Substitutions in a minibinder against a Dictyostelium C2 domain-containing protein

The target is a C2 domain-containing protein from Dictyostelium.

Target sequence, possibly a single domain of the protein: MGKDQPKQEFKFGLYQGQVYEAQDLNGKADPFVQVKAIETDGSHSKVLFKSTVKKATLTPAWNEYGKIKVKDYVNDLIVELYDEDLLKNDFIGRQVINMGRVRSGIFDELIKFEDDKNCVKGTVRIKIERN

Starting minibinder: NSPSMRKIDAVFAQIRPVTDEQFRVRAALKRVRASGGGSSRERRREARRLRRQLRALRAQLLALRQQLEELNNQ

Co-folded model of the target and the binder:
């Protein structure tokens, strides 16, 4: 069933960001970003894009580009911001990007990453456009 | 880039030195509190100075974050 689902290709650009300092962080972070699709059953897809880790900074400047293939039925992407750790990665925040805003043209926005309490913990400029 | 996105990039560039300086000042404050050097009066005076710097840097950061929000809503 999933093998023959039509997909469309997009350019995904990850630019500059900031990680808001919290008392629980060691004063710096090793941030990276992951992108997944939200499937019709609410589950998350495999990782469609993963940035490099920017070591020891609260102001990462990735300036990284990738191609993501998104099934035509997908309505939303989820972007996640993590702090890399030796034992396990620490979640910082997430945001949902509606594909209707992406498919209608060039999406180029400052994305606010929220934790599980809906507090903004970081911002990153993200651009998505059809390839 | 759109004109508003170029402005957003410029504000990120202004944020970076502010957050870098916050880190340096916090490290200095941590060292003052851990150090046995100098008199207690000297350590307290230096700690107060560093805390004043942190307050000023926080005010700058919040203003820059507000600028980002305004630009993002254009």
């Amino acid at each position: 069933m999933g093998k023959d689902q039509p997909k469309q290709e997009f350019k995904f650009g990850l630019y500059q960001g900031q990680v808001y300092e919290a008392q629980d962080l060691n004063g710096k972070a090793d941030p990276f970003v992951q992108v997944k699709a939200i499937e019709t059953d609410g589950s998350h897809s495999k990782v469609l894009f993963k940035s490099t880790v920017k070591k020891a900074t609260l102001t990462p400047a990735w300036n990284e580009y990738g191609k993501i293939k998104v099934k035509d039925y997908v309505n939303d992407l989820i972007v996640e911001l993590y702090d890399e750790d030796l034992l396990k990665n620490d979640f910082i925040g997430r945001q949902v990007i509606n594909m209707g805003r992406v498919r209608s043209g060039i999406f180029d926005e400052l994305i606010k990453f929220e934790d599980d309490k809906n507090c903004v913990k970081g911002t990153v400029r993200i651009k998505i456009e059809r390839n | 880039n759109s004109p508003s996105m170029r402005k957003i990039d410029a504000v990120f560039a202004q944020i970076r030195p502010v957050t870098d300086e916050q880190f340096r000042v916090r490290a200095a404050l941590k060292r003052v509190r851990a150090s046995g050097g100098g008199s207690s009066r000297e350590r307290r005076r230096e700690a107060r100075r560093l805390r004043r710097q942190l307050r000023a840097l926080r005010a700058q950061l919040l203003a820059l974050r507000q600028q980002l929000e305004e630009l993002n809503n254009q």

All the structures and binding effects described here are computed predictions, and none has been measured in a laboratory.

The first variant puts methionine in place of Ile15, in the binder's first helix, where isoleucine only grazes target Gln18 and Thr59. The predicted change in binding is a large increase, so this becomes the template, the design on which further substitutions are made. Met15 settles against Gln18. Elsewhere, binder Asp9 gains a backbone hydrogen bond to target Gln16, and binder Leu68 eases off target Leu110. The longer, unbranched side chain probably reaches the surface more comfortably.

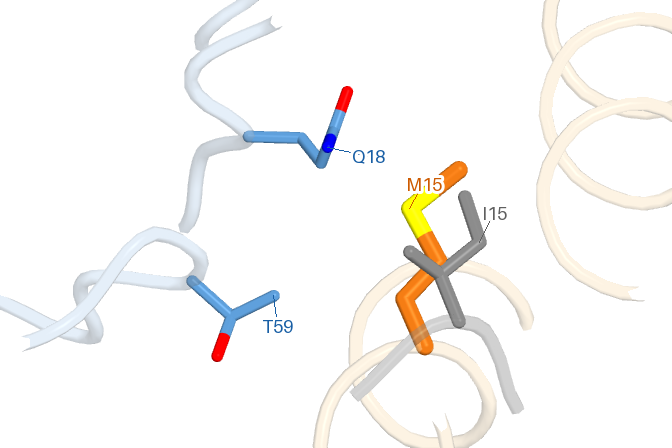
Methionine in place of Ile15 beside target Gln18 and Thr59, with the old side chain gray, the new one orange and target residues blue. Dashes in these pictures mark polar contacts in a single prediction; a bond that most other predictions lack is treated as absent in the text.

Next come glutamate in place of Asn1 and glutamine in place of Ala13. Asn1, in the binder's opening loop, hydrogen bonds to target Arg125, while Ala13, in the first helix, brushes target Gln16. The pair probably makes little difference to predicted binding, and the template stays. Glu1 forms a salt bridge with Arg125, and Gln13 still only skims Gln16. Trading a hydrogen bond for a charge pair at a chain end may be worth little.

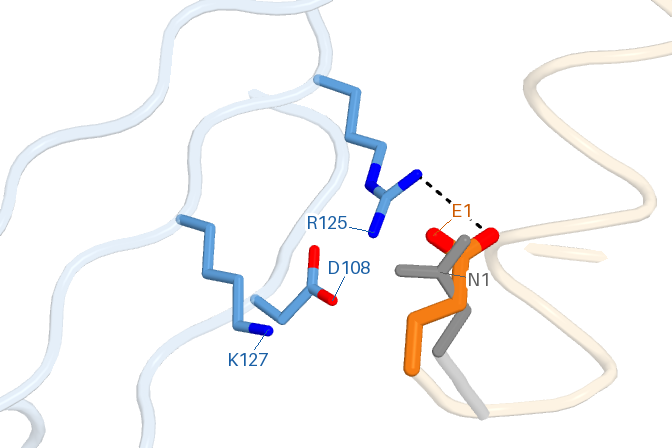
Glutamate in place of Asn1, with target Asp108, Arg125 and Lys127.

Now take tryptophan in place of Asp9 with alanine in place of Leu61. Besides its backbone bond to target Gln16, Asp9 forms a salt bridge from the first helix to target Arg125. Leu61, in the second helix, lightly touches target Gln18. I'd call this pair a heavy loser for predicted binding, and it is dropped. No reliable bound arrangement emerges. I suspect replacing a small acid with a bulky ring, though the alanine could contribute.

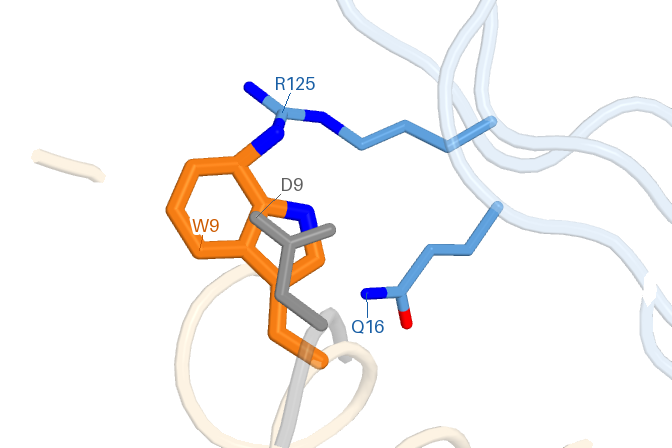
Tryptophan in place of Asp9, with target Gln16 and Arg125.

Another variant has aspartate in place of Asn1 and methionine in place of Arg65. Asn1 bonds to target Arg125, while Arg65, in the second helix, hydrogen bonds to target Gln18 and rests on target Tyr20. Predicted recognition of the target improves over the template, and both substitutions are kept. Asp1 forms salt bridges with target Arg125 and Lys127, despite the like charge of target Asp108 nearby. Met65 lies against Gln18 and Tyr20. The gain could come from charge pairing, from a flexible nonpolar chain suiting the tyrosine ring, or from both.

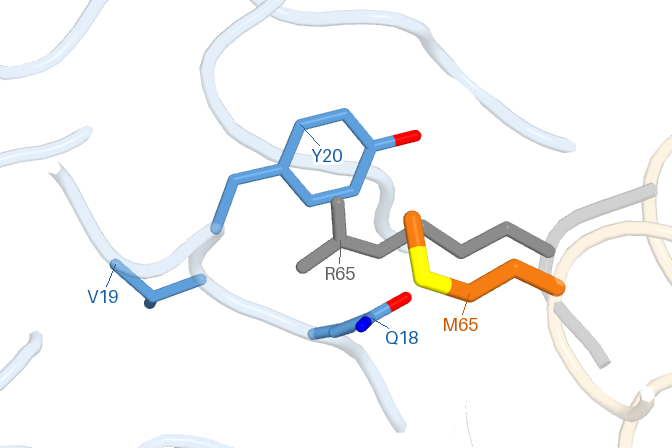
Methionine in place of Arg65, with target Gln18, Val19 and Tyr20.

Tyrosine in place of Arg16 changes a first-helix residue that hydrogen bonds to target Gln16 and the backbone of target Thr59. Predicted affinity is greatly diminished, so the template keeps arginine. The variant cannot be placed on the target with confidence. A rigid ring presumably cannot reproduce the reach and the spread of hydrogen bond donors that let arginine link a target strand and loop.

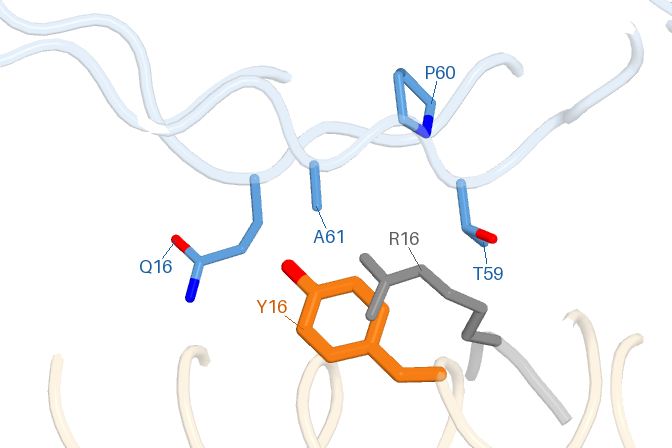
Tyrosine in place of Arg16, with target Gln16, Thr59, Pro60 and Ala61.

Farther along that helix, tyrosine goes in place of Arg26, the salt bridge partner of target Glu21. The computed effect is a large decrease in binding, and the substitution is discarded. Tyr26 finds no lasting contact with the target. The likely cost is the lost charge pair, which a neutral ring cannot supply.

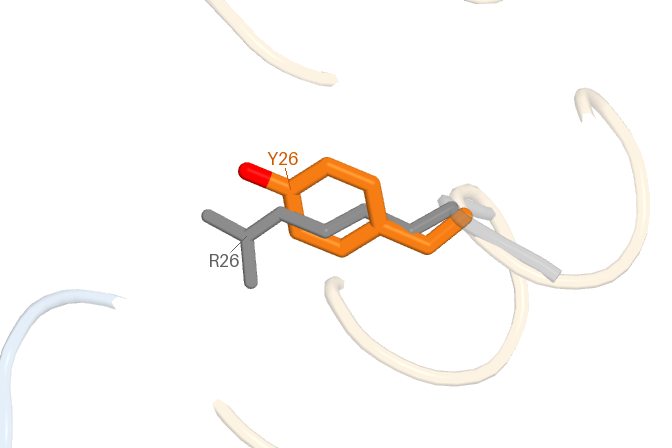
Tyrosine in place of Arg26, with the old binder laid onto the new pose and no target residue near enough to draw.

The next variant has isoleucine in place of Met15 and lysine in place of Arg16. Met15 leans on target Gln18, and Arg16 bonds to target Gln16 and the Thr59 backbone. Going by the prediction, this pair probably impairs binding severely, and the template stands. Ile15 still meets Gln18, but Lys16 rests on Thr59 without arginine's hydrogen bonds. Binder Phe12 loses contact with Gln18 and binder Thr19 loses its bond to Thr59, although binder Asn72 gains one to the backbone of target Leu110. Undoing the earlier methionine gain could explain much of this, so lysine's share is uncertain.

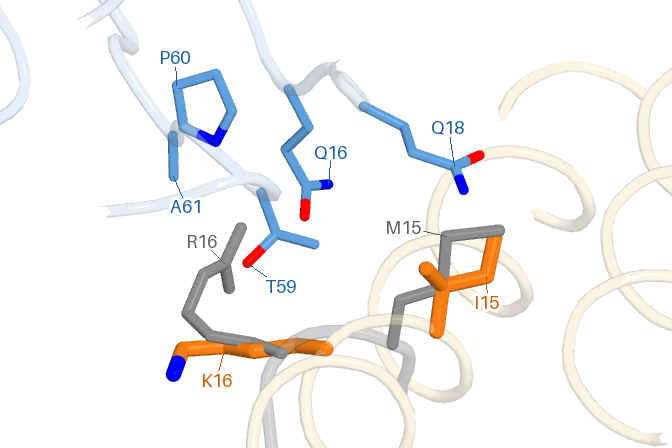
Lysine in place of Arg16 and isoleucine in place of Met15, with target Gln16, Gln18, Thr59, Pro60 and Ala61.

Tyrosine in place of Phe12 adds a hydroxyl to a first-helix ring lying across target Gln16, Gly17, Gln18 and Leu110. I'd call it about neutral for predicted binding, so phenylalanine stays. Tyr12 gives up Gln18, keeps the other contacts and hydrogen bonds to target Thr123, while binder Leu68 returns to Leu110. These gains may just offset the lost contact and the cost of taking a hydroxyl out of water.

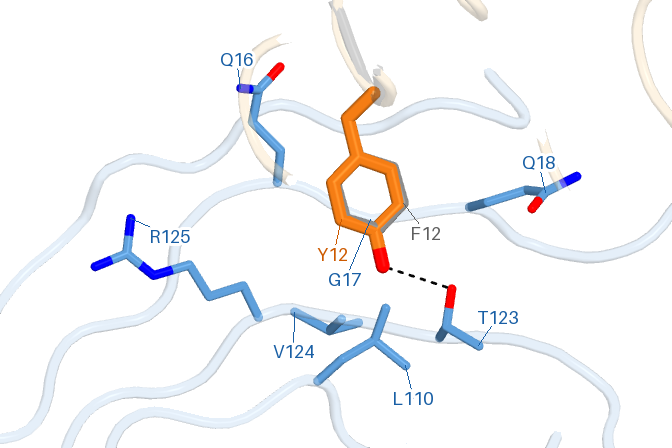
Tyrosine in place of Phe12, with target residues including Gln16, Gly17, Gln18, Leu110 and Thr123.

Also in the first helix, consider aspartate in place of Ala13 with valine in place of Thr19. Ala13 hardly reaches target Gln16, while Thr19 both touches and hydrogen bonds to target Thr59. In this variant, modelled recognition is better than in the template, and both substitutions carry forward. Asp13 hydrogen bonds to Gln16, and Val19 stays against Thr59 without the polar bond. Binder Met15 now touches Thr59, binder Arg16 adds a hydrogen bond to it, and binder Phe23 reaches target Leu58. The helix seems to sit more snugly on this loop, though neither substitution can be credited alone.

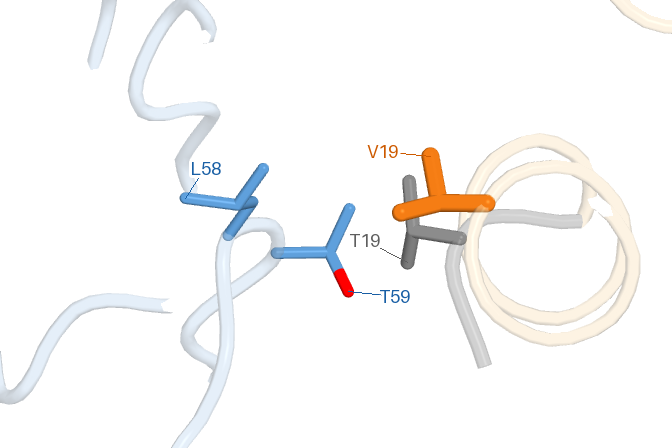
Valine in place of Thr19, with target Leu58 and Thr59.

Leucine in place of Arg33 alters a first-helix position with no persistent target contact. Predicted affinity is roughly retained, and the template is unchanged. Leu33 does not engage the target either, which probably explains the indifference, although binder Phe12 slips off target Gln18.

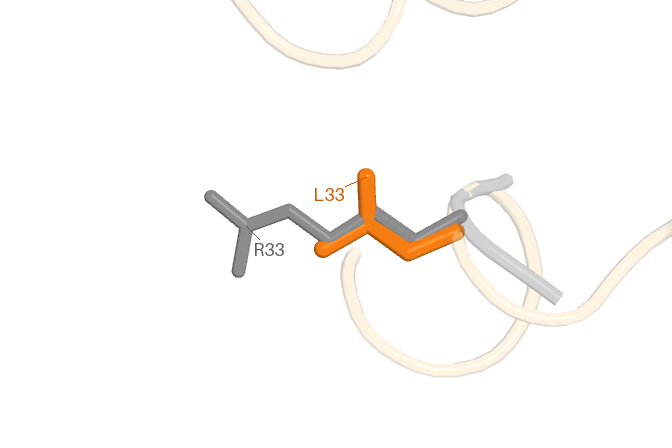
Leucine in place of Arg33, with no target residue near enough to draw.

Then come tryptophan in place of Phe12 and leucine in place of Met65. Phe12 covers target Gln16, Gly17, Gln18 and Leu110, and Met65 lies on target Gln18 and Tyr20. The predicted change in binding is a steep decrease, and neither is adopted. There is no trustworthy complex to inspect. The larger ring may crowd the target strands, or branched leucine may fit less well than methionine.

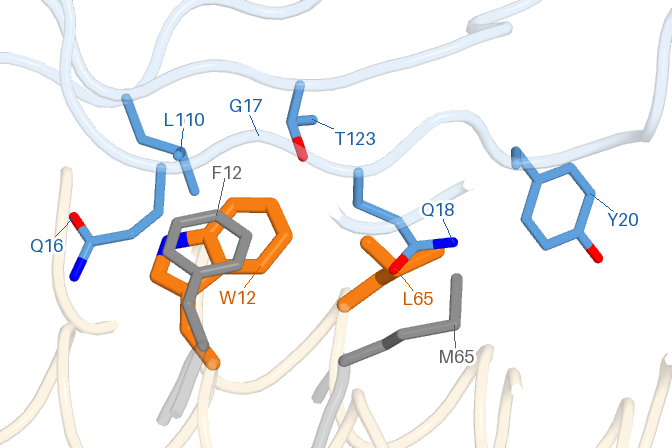
Tryptophan in place of Phe12 and leucine in place of Met65, with target Gln16, Gly17, Gln18, Tyr20, Leu110 and Thr123.

Another variant combines leucine in place of Arg16 with methionine in place of Arg26. Arg16 bonds to target Gln16 and Thr59, and Arg26 pairs with target Glu21. The combination is expected to impair binding badly, so both arginines remain. How this variant would sit on the target is unresolved. Nonpolar side chains can supply neither the hydrogen bonds nor the salt bridge, a plausible cause of the loss.

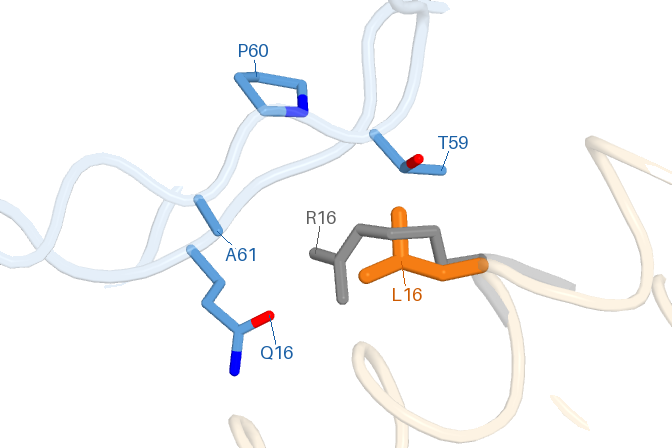
Leucine in place of Arg16, with the variant laid onto the earlier design's pose beside target Gln16, Thr59, Pro60 and Ala61.

Isoleucine in place of Asp9 comes with glutamine in place of Leu68. Asp9 engages target Arg125 and Gln16, whereas Leu68, in the second helix, only grazes target Leu110. I'd call this a loser for predicted binding by a wide margin, and it is set aside. It yields no dependable binding geometry. Losing the Arg125 salt bridge is again my suspect, but the second substitution prevents a firm assignment.

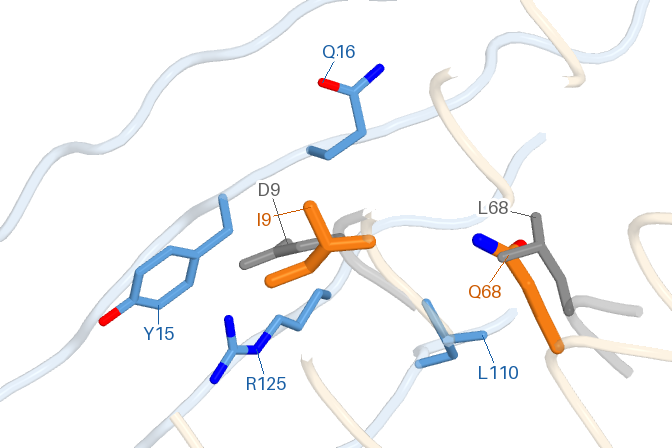
Isoleucine in place of Asp9 and glutamine in place of Leu68, with target Tyr15, Gln16, Leu110 and Arg125.

Next are lysine in place of Arg26, the partner of target Glu21, and valine in place of Met65, which covers target Gln18 and Tyr20. Computed recognition is far poorer than in the template, which stays. Lys26 preserves the salt bridge, but Val65 scarcely reaches Gln18 and Tyr20, and binder Met15 loses target Thr59. That suggests valine is too short, although lysine may also be an imperfect stand-in for arginine.

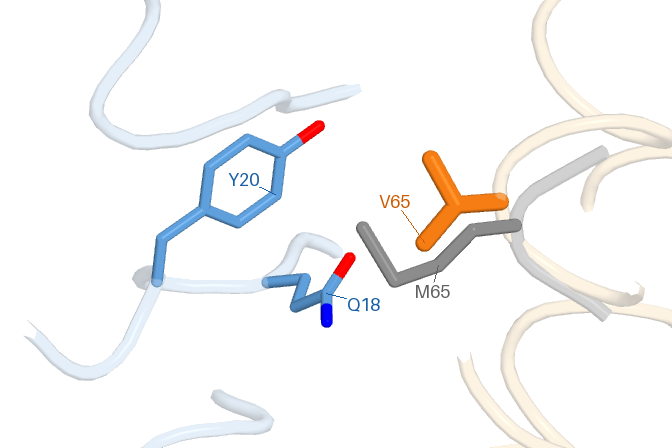
Valine in place of Met65, with target Gln18 and Tyr20.

Phenylalanine in place of Asn72 changes a second-helix residue that sits on target Leu110 and hydrogen bonds to its backbone. Predicted affinity is sharply diminished, and asparagine is kept. Phe72 spreads over target Asp108, Glu109, Leu110 and Arg125. Binder Val19 gains target Gln18 and Leu58, and binder Asp20 pairs with target Lys28. Meanwhile, binder Asp1 parts from target Lys127 and Asp108, and binder Met5 from Glu109. The contacts do not clearly explain so large a drop, but the ring cannot make asparagine's hydrogen bond and may displace the binder's N-terminal end.

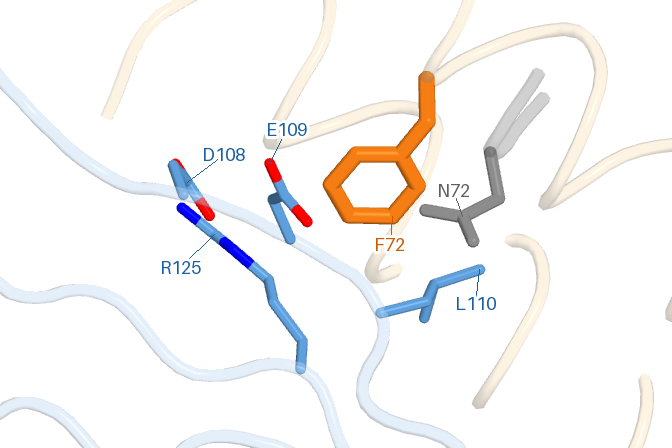
Phenylalanine in place of Asn72, with target Asp108, Glu109, Leu110 and Arg125.

Now consider tyrosine in place of Asp9 with glutamine in place of Glu69. Asp9 pairs with target Arg125 and bonds to target Gln16, while Glu69, in the second helix, pairs with target Lys112. The computed change is a large decrease in binding, and the template stands. No convincing bound position is found. Removing both acids probably leaves those basic target residues without their partners, though the separate costs are unknown.

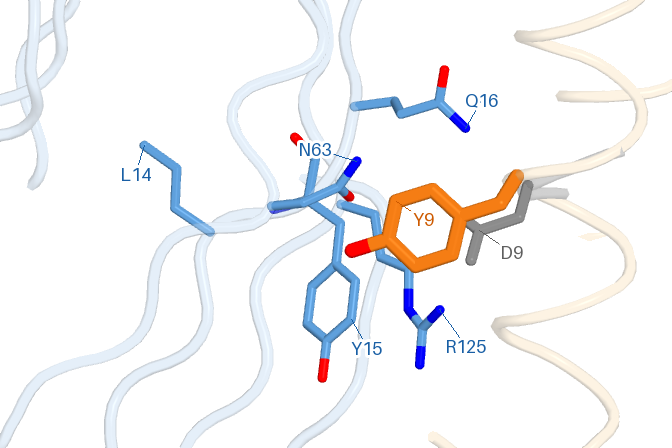
Tyrosine in place of Asp9, with the variant laid onto the earlier design's pose near target residues including Tyr15, Gln16 and Arg125.

The best design overall carries Asp1, Asp13, Met15, Val19 and Met65. It is predicted to bind far better than the starting design, and its interface is modelled with confidence.

Final sequence: DSPSMRKIDAVFDQMRPVVDEQFRVRAALKRVRASGGGSSRERRREARRLRRQLRALRAQLLALMQQLEELNNQ

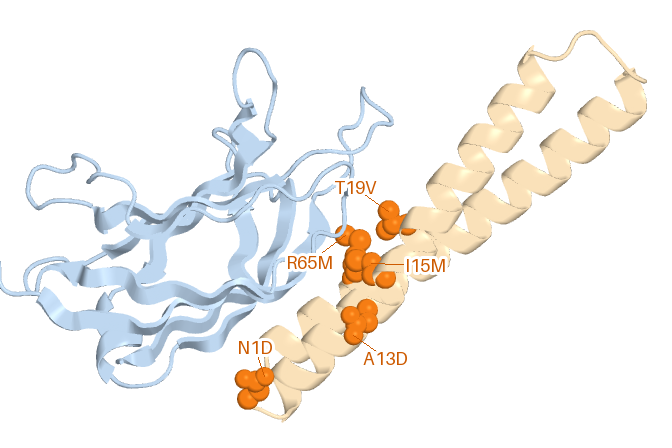
The whole final complex, with the target pale blue, the binder pale orange and side chains that differ from the start as orange spheres.

For this target, the predictions favor a nonpolar center with well-matched polar groups around it. In the center, binder Phe12 lies across target Gln16 through Gln18 and Leu110, with tyrosine an acceptable alternative. Long, flexible methionines suit binder position 15, against target Gln18 and Thr59, and position 65, against target Gln18 and Tyr20, though only Met15 is tested alone. Binder Val19 and Phe23 cover the target loop at Leu58 and Thr59.

Around that center, the favored binder has acids at positions 1 and 9 facing the target's Arg125 and Lys127 patch, at 69 facing target Lys112, and at 13 bonding to target Gln16. The evidence for these comes from paired substitutions. Single substitutions support keeping binder Arg16 for target Gln16 and Thr59, binder Arg26 for target Glu21, and binder Asn72 for the target Leu110 backbone. The predictions argue against aromatic rings at those three positions, even where a ring adds contacts. More tentatively, they also disfavor bulky uncharged residues at binder position 9, tryptophan at 12, and branched leucine or valine at 65.